Antibody mutations against a RidA family protein

A glutamate on a helix stands out at this site on the target, a RidA family protein: the starting antibody Fv surrounds it with aromatic rings and a lysine. Nearby lie more acidic residues, several arginines, and a patch of leucine and alanine.

Target sequence: MAKEIVIVHHADRRTDVTMPYAPGIVVRRGDLVFLSGVTAAAVYHSHPHREEEFDLPGTMREQAELAMANLAKTLEAAGCSLRDLVWATRYLTDVREQDDLNRVWGRHLAGHLPTTTTVEVPRLATHPRCKLEIAAIAVTDAGHAGRRPARRARATPRAVQRPRRAGAPGERAREPRERGREQRERPTRPRRR

Starting design: VH: EVQLQQSGPELVKPGASVKISCKASGYTSIRSRMNWVKQSHGKSLEWIGDINLNFGFTSYNQKFKARATLTVDKSSSTAYMELRSLTSEDSAVYYCVKKPYFSPDKFGMVVWGTGTTVTVSS VL: DIVMTQSPASLAVSLGQRATISCRASKSILDFGINNLHWYQQKPGQPPKLLIYLASKLQSGVPVRFSGSGSGTDFTLNIHPVEEEDVATYYCQHKSSDSVTFGSGTKLEIK

All structures and effects on binding here are computed by a predictive model, and none is measured. Residues are numbered sequentially along each chain, not by an antibody scheme.

Round 1. Glutamate goes in place of heavy-chain Phe107, which rests against target Arg50 and Glu52. The mutation is predicted to leave the complex essentially unchanged. The glutamate finds no lasting partner, suggesting that the ring's contacts are dispensable in this setting. The starting sequence remains the working design.

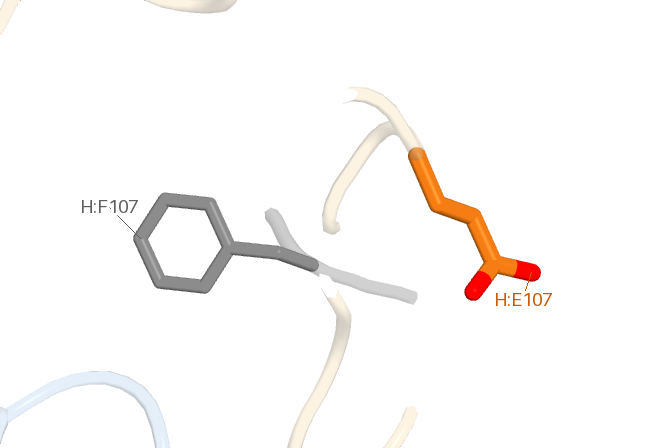
Glutamate (orange) in place of heavy-chain Phe107 (gray, overlaid on the new pose), with target residues, blue in other close-ups, too distant to draw. Each close-up shows one of several predicted models, with close polar atoms joined by dashes; some don't hold up in repeat predictions, and the text doesn't count them.

Round 2. Leucine goes in place of heavy-chain Ile30, arginine in place of light-chain Phe32 and alanine in place of light-chain Leu54. The originals touch target Leu66, Pro128 and Glu51, respectively. So mutated, the binder is expected to bind far less strongly. It cannot be placed reliably on the target, perhaps because hydrophobic contacts on both chains change together.

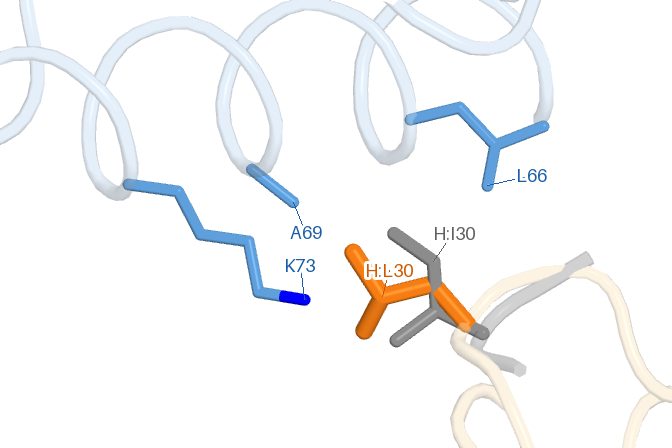
Leucine in place of heavy-chain Ile30, with target Leu66, Ala69 and Lys73.

Round 3. Alanine goes in place of heavy-chain Phe57, which lies across target Arg61, Glu62 and Glu65. Serine in place of light-chain Phe32 and alanine in place of light-chain Ile34 alter the neighbors of target Pro128 and Glu51. The predicted outcome is a large loss of binding. No dependable pose emerges, plausibly because the small replacements offer too little nonpolar surface.

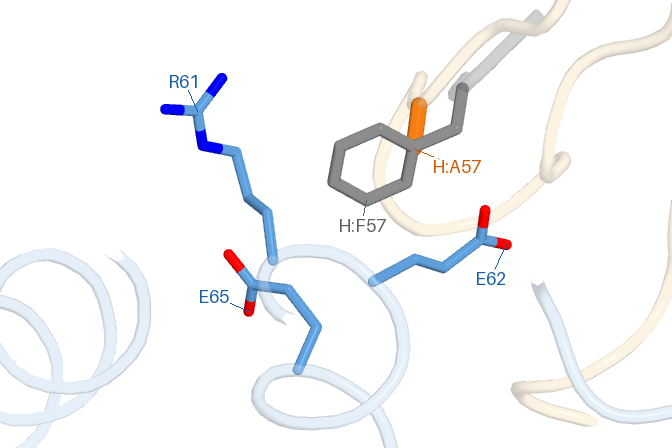
Alanine in place of heavy-chain Phe57, with target Arg61, Glu62 and Glu65.

Round 4. Tyrosine goes in place of heavy-chain Arg33, which forms a salt bridge with target Glu62. In the prediction, this greatly destabilizes the complex. The binder's placement becomes uncertain, probably because a neutral ring cannot reproduce arginine's charge and shape.

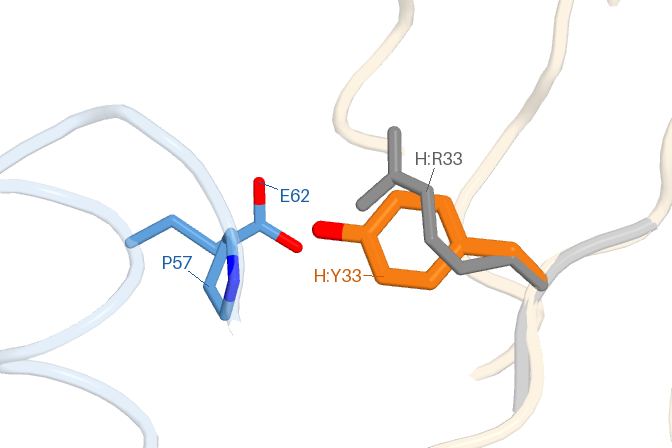
Tyrosine in place of heavy-chain Arg33, overlaid on the earlier pose, with target Pro57 and Glu62.

Round 5. Histidine goes in place of heavy-chain Asn54 and aspartate in place of light-chain Asn36. Neither asparagine contacts the target consistently. This variant is expected to bind more strongly and becomes the working design. The pose shifts, and Asp36 joins light-chain Asp31 in pairing with target Arg129, while His54 has no steady partner. The added salt bridge is a likely contributor, although the mutations are not tested separately.

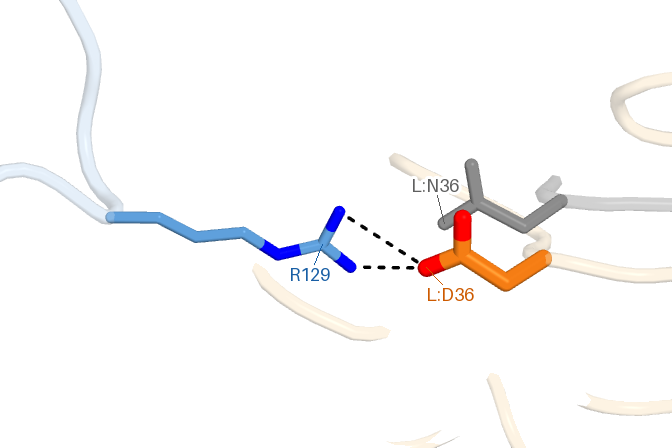
Aspartate in place of light-chain Asn36, with target Arg129.

Round 6. Proline goes in place of light-chain Ser97, which grazes target Gly58. The computed outcome is a gain in binding, and the mutation is kept. In an adjusted pose, the proline brushes target Leu56, Pro57 and Gly58. Such faint contacts explain little, but its ring may hold the loop in a useful shape.

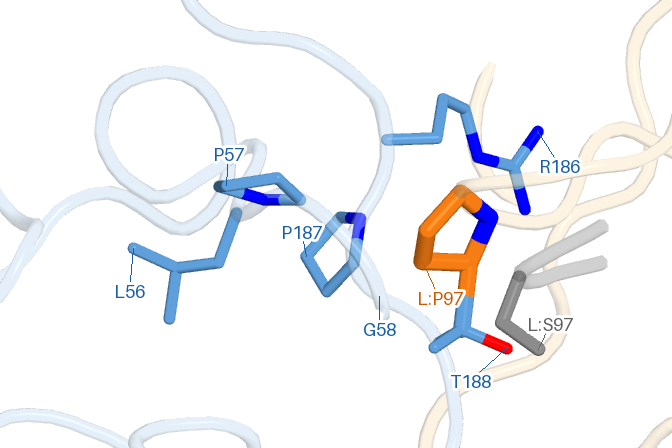
Proline in place of light-chain Ser97, overlaid in the new pose, with target residues including Leu56, Pro57 and Gly58.

Round 7. Leucine goes in place of heavy-chain Phe55, lysine in place of light-chain Leu54 and threonine in place of light-chain Ser99. Phe55 sits against target Glu65 and Leu66, Leu54 meets target Glu51, and Ser99 has no regular contact. Together the mutations are predicted to stabilize the complex, and all enter the working design. Leu55 keeps the ring's partners, and Thr99 stays unengaged. Lys54 adds a salt bridge to target Glu51, which may outweigh its closeness to the like-charged target Arg129. As the pose moves, light-chain Ile34 leaves that glutamate.

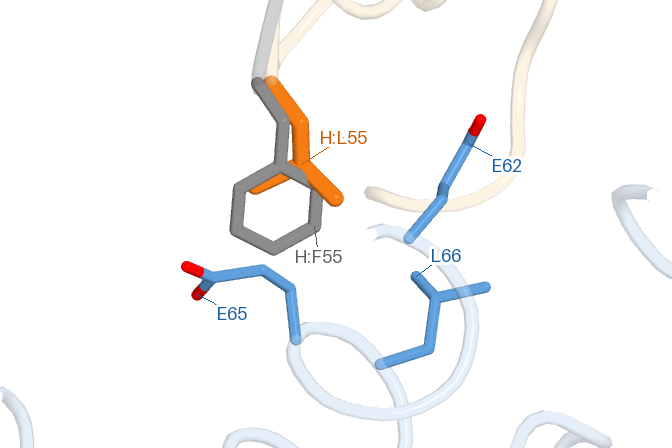
Leucine in place of heavy-chain Phe55, with target Glu62, Glu65 and Leu66.

Round 8. The heavy chain takes leucine in place of Tyr27, isoleucine in place of Leu55 and leucine in place of Phe57. Tyr27 has no steady contact, while the others cover the target helix from Arg61 to Leu66. The binder is expected to bind less strongly. The pose shifts and Ile55 retains its partners, but Leu57 misses target Glu65, suggesting that the broader ring covers this helix better.

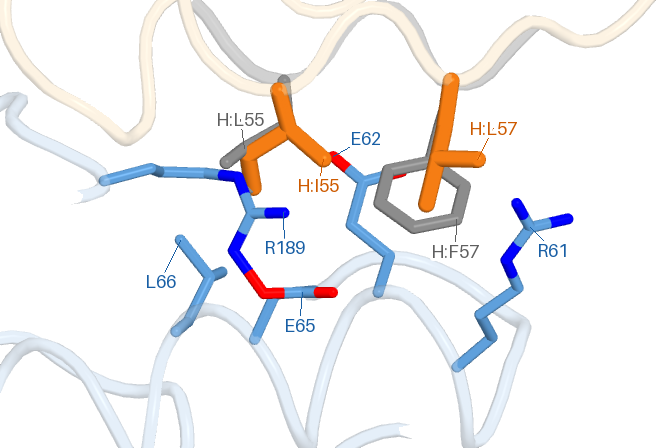
Leucine in place of heavy-chain Phe57 and isoleucine in place of heavy-chain Leu55, with target residues including Arg61, Glu62, Glu65 and Leu66.

Round 9. Proline goes in place of heavy-chain Ile30 and phenylalanine in place of heavy-chain Leu55. Both originals touch target Leu66, and Leu55 also meets target Glu65. The modelled outcome is a loss of binding. The binder moves, with Phe55 keeping those partners and Pro30 only skimming Leu66. Thinner packing there may be responsible, but the restored phenylalanine could contribute.

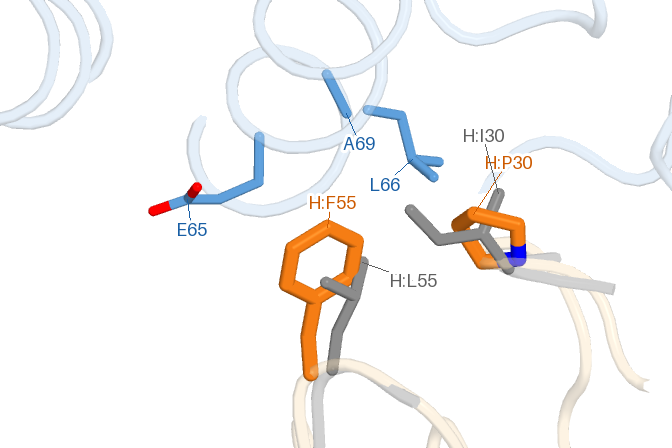
Phenylalanine in place of heavy-chain Leu55 and proline in place of heavy-chain Ile30, overlaid in the new pose, with target Glu65, Leu66 and Ala69.

Round 10. Glycine goes in place of heavy-chain Asn52, which hydrogen-bonds to target Glu62, and asparagine in place of heavy-chain Asp105, which grazes target Arg50 and Glu52. Aspartate goes in place of light-chain Phe32, the partner of target Pro128. The set greatly destabilizes the modelled complex. The pose shifts, and the Glu62 bond disappears, as does one from heavy-chain Lys99 to the Glu52 backbone, although heavy-chain Phe102 gains contact with Glu52. Asp32 still meets the proline, but its charge probably suits that nonpolar ring poorly.

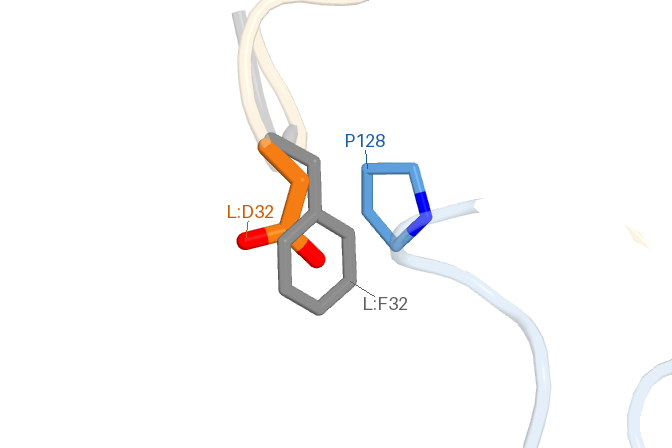
Aspartate in place of light-chain Phe32, overlaid in the new pose, with target Pro128.

Round 11. The light chain takes glutamine in place of Phe32, which rests on target Pro128, and asparagine in place of Lys54, which pairs with target Glu51. This variant is predicted to bind less strongly. In the shifted pose, Gln32 still reaches the proline, but Asn54 hardly meets the glutamate. The missing salt bridge and the missing ring may both matter.

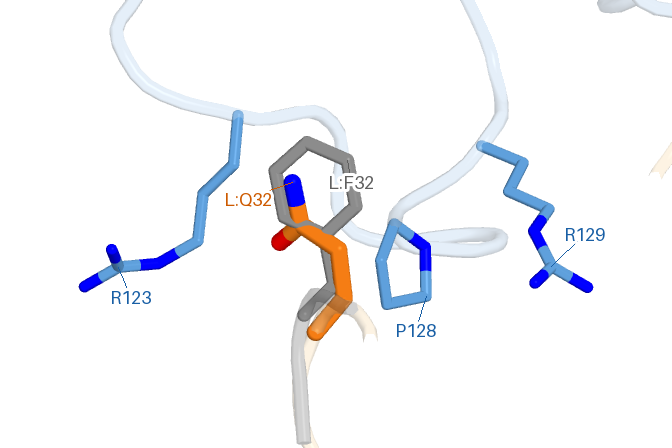
Glutamine in place of light-chain Phe32, with target Arg123, Pro128 and Arg129.

Round 12. Glutamate goes in place of light-chain Asp36, a salt-bridge partner of target Arg129. The predicted outcome is a loss of binding. The bridge survives, but the pose moves, separating light-chain Lys54 from Arg129 and breaking the bond from heavy-chain Lys99 to the target Glu52 backbone. The longer side chain seems to nudge the interface out of register.

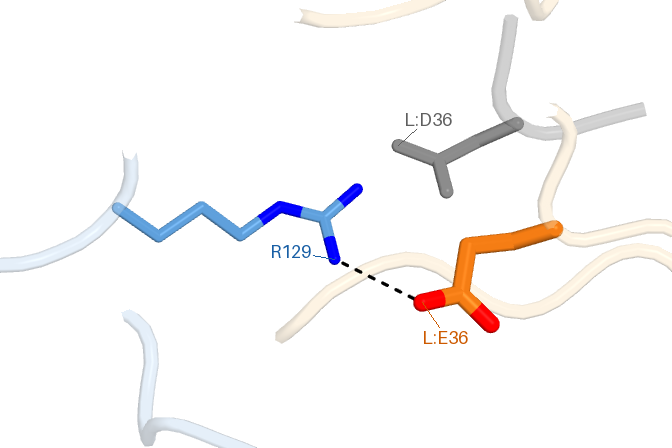
Glutamate in place of light-chain Asp36, with target Arg129.

Round 13. Glutamine goes in place of heavy-chain Arg31, which hydrogen-bonds to target Asn70 and the Ala40 and Ala41 backbone while lying against Ala42 and Leu66. Tyrosine in place of heavy-chain Phe107 and arginine in place of light-chain Tyr53 change rings touching target Glu52. The combination is predicted to destabilize the complex severely. The binder adopts a different pose, where Tyr107 hydrogen-bonds to Glu52 and Arg53 forms a salt bridge with it. Gln31 keeps the Asn70 bond but loses the backbone bonds and Leu66, possibly removing an anchor.

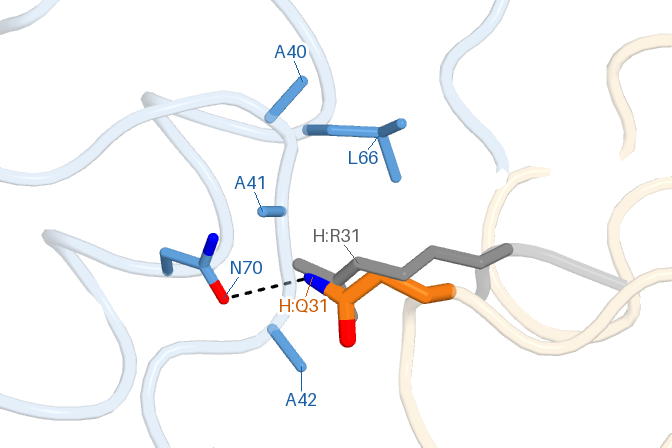
Glutamine in place of heavy-chain Arg31, with target Ala40, Ala41, Ala42, Leu66 and Asn70.

Round 14. The heavy chain takes lysine in place of Arg33 and asparagine in place of Phe107, partners of target Glu62 and Glu52, respectively. The binder is expected to bind far less strongly. Lys33 keeps the salt bridge, while Asn107 scarcely reaches Glu52. As the pose shifts, light-chain Ile34 regains target Glu51, but heavy-chain Leu55 loses target Leu66 and heavy-chain Lys99 loses its backbone bond. Charge alone may be insufficient at position 33, though either mutation could be responsible.

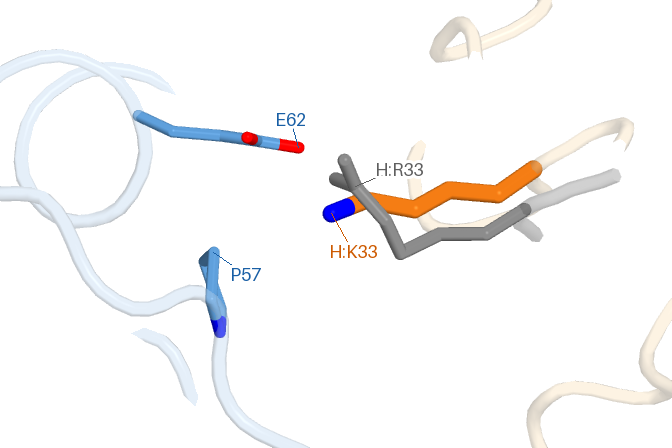
Lysine in place of heavy-chain Arg33, with target Pro57 and Glu62.

Round 15. Methionine goes in place of heavy-chain Phe57, which spans target Arg61, Glu62 and Glu65, and histidine in place of light-chain Lys57, which brushes target Glu51. The computed outcome is a loss of binding. The pose adjusts, His57 has no lasting contact, and Met57 misses Glu65 as leucine did, again hinting that the ring's breadth matters.

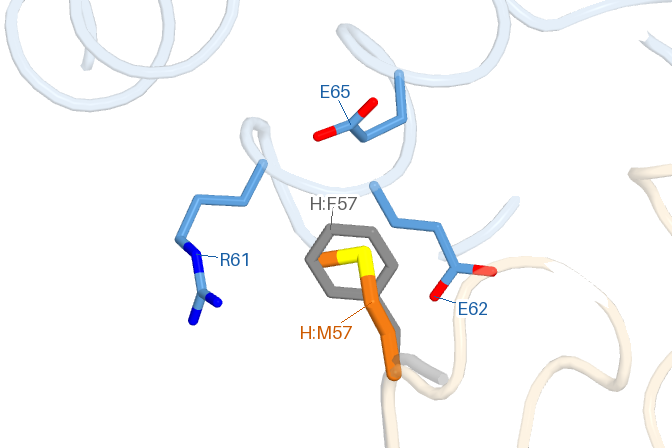
Methionine in place of heavy-chain Phe57, overlaid in the new pose, with target Arg61, Glu62 and Glu65.

Round 16. Tyrosine goes in place of both heavy-chain Asn52, hydrogen-bonded to target Glu62, and light-chain Lys95, paired with target Asp55. This is predicted to destabilize the complex greatly. No trustworthy pose remains to inspect, but bulky rings may disrupt both polar contacts.

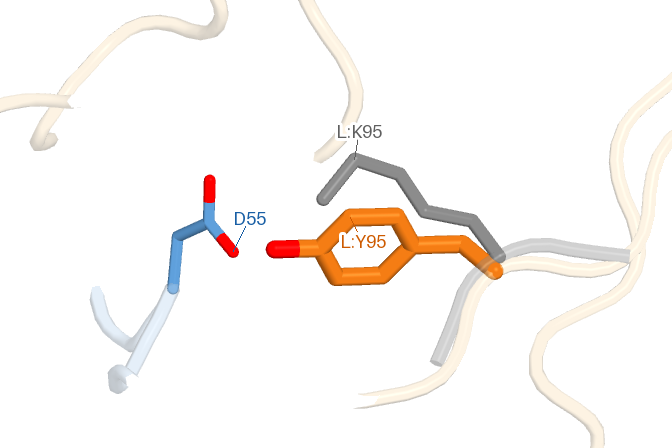
Tyrosine in place of light-chain Lys95, overlaid on the earlier pose, with target Asp55.

The best design comes from round 7 and includes the mutations of rounds 5 and 6. It is predicted to bind far more strongly than the start, with moderate confidence in its interface.

Final design: VH: EVQLQQSGPELVKPGASVKISCKASGYTSIRSRMNWVKQSHGKSLEWIGDINLHLGFTSYNQKFKARATLTVDKSSSTAYMELRSLTSEDSAVYYCVKKPYFSPDKFGMVVWGTGTTVTVSS VL: DIVMTQSPASLAVSLGQRATISCRASKSILDFGINDLHWYQQKPGQPPKLLIYKASKLQSGVPVRFSGSGSGTDFTLNIHPVEEEDVATYYCQHKSPDTVTFGSGTKLEIK

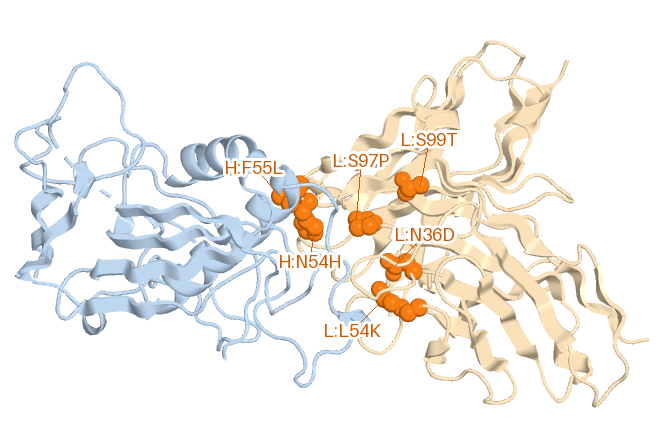
The final complex, with the target pale blue, the binder pale orange and the mutated side chains as orange spheres.

On the heavy chain, the predictions favor Arg33 and Asn52 facing target Glu62, and Arg31 reaching the target backbone at Ala40 and Ala41. Nonpolar heavy-chain Ile30, Leu55 and Phe57 cover the target helix from Arg61 to Leu66.

On the light chain, they favor Asp31 and Asp36 at target Arg129, Phe32 on target Pro128, and Pro97 against target Gly58 and Arg129. Light-chain Lys54, Tyr53 and Lys95 meet target Glu51, Glu52 and Asp55, respectively.

Single mutations argue against tyrosine at heavy-chain position 33 and the longer acid at light-chain position 36. Less directly, combined mutations argue against replacing heavy-chain Arg31, removing the ring of heavy-chain Phe57 or putting a polar residue in place of light-chain Phe32. This target appears to want complementary charges on side chains of suitable length, with nonpolar packing beside them.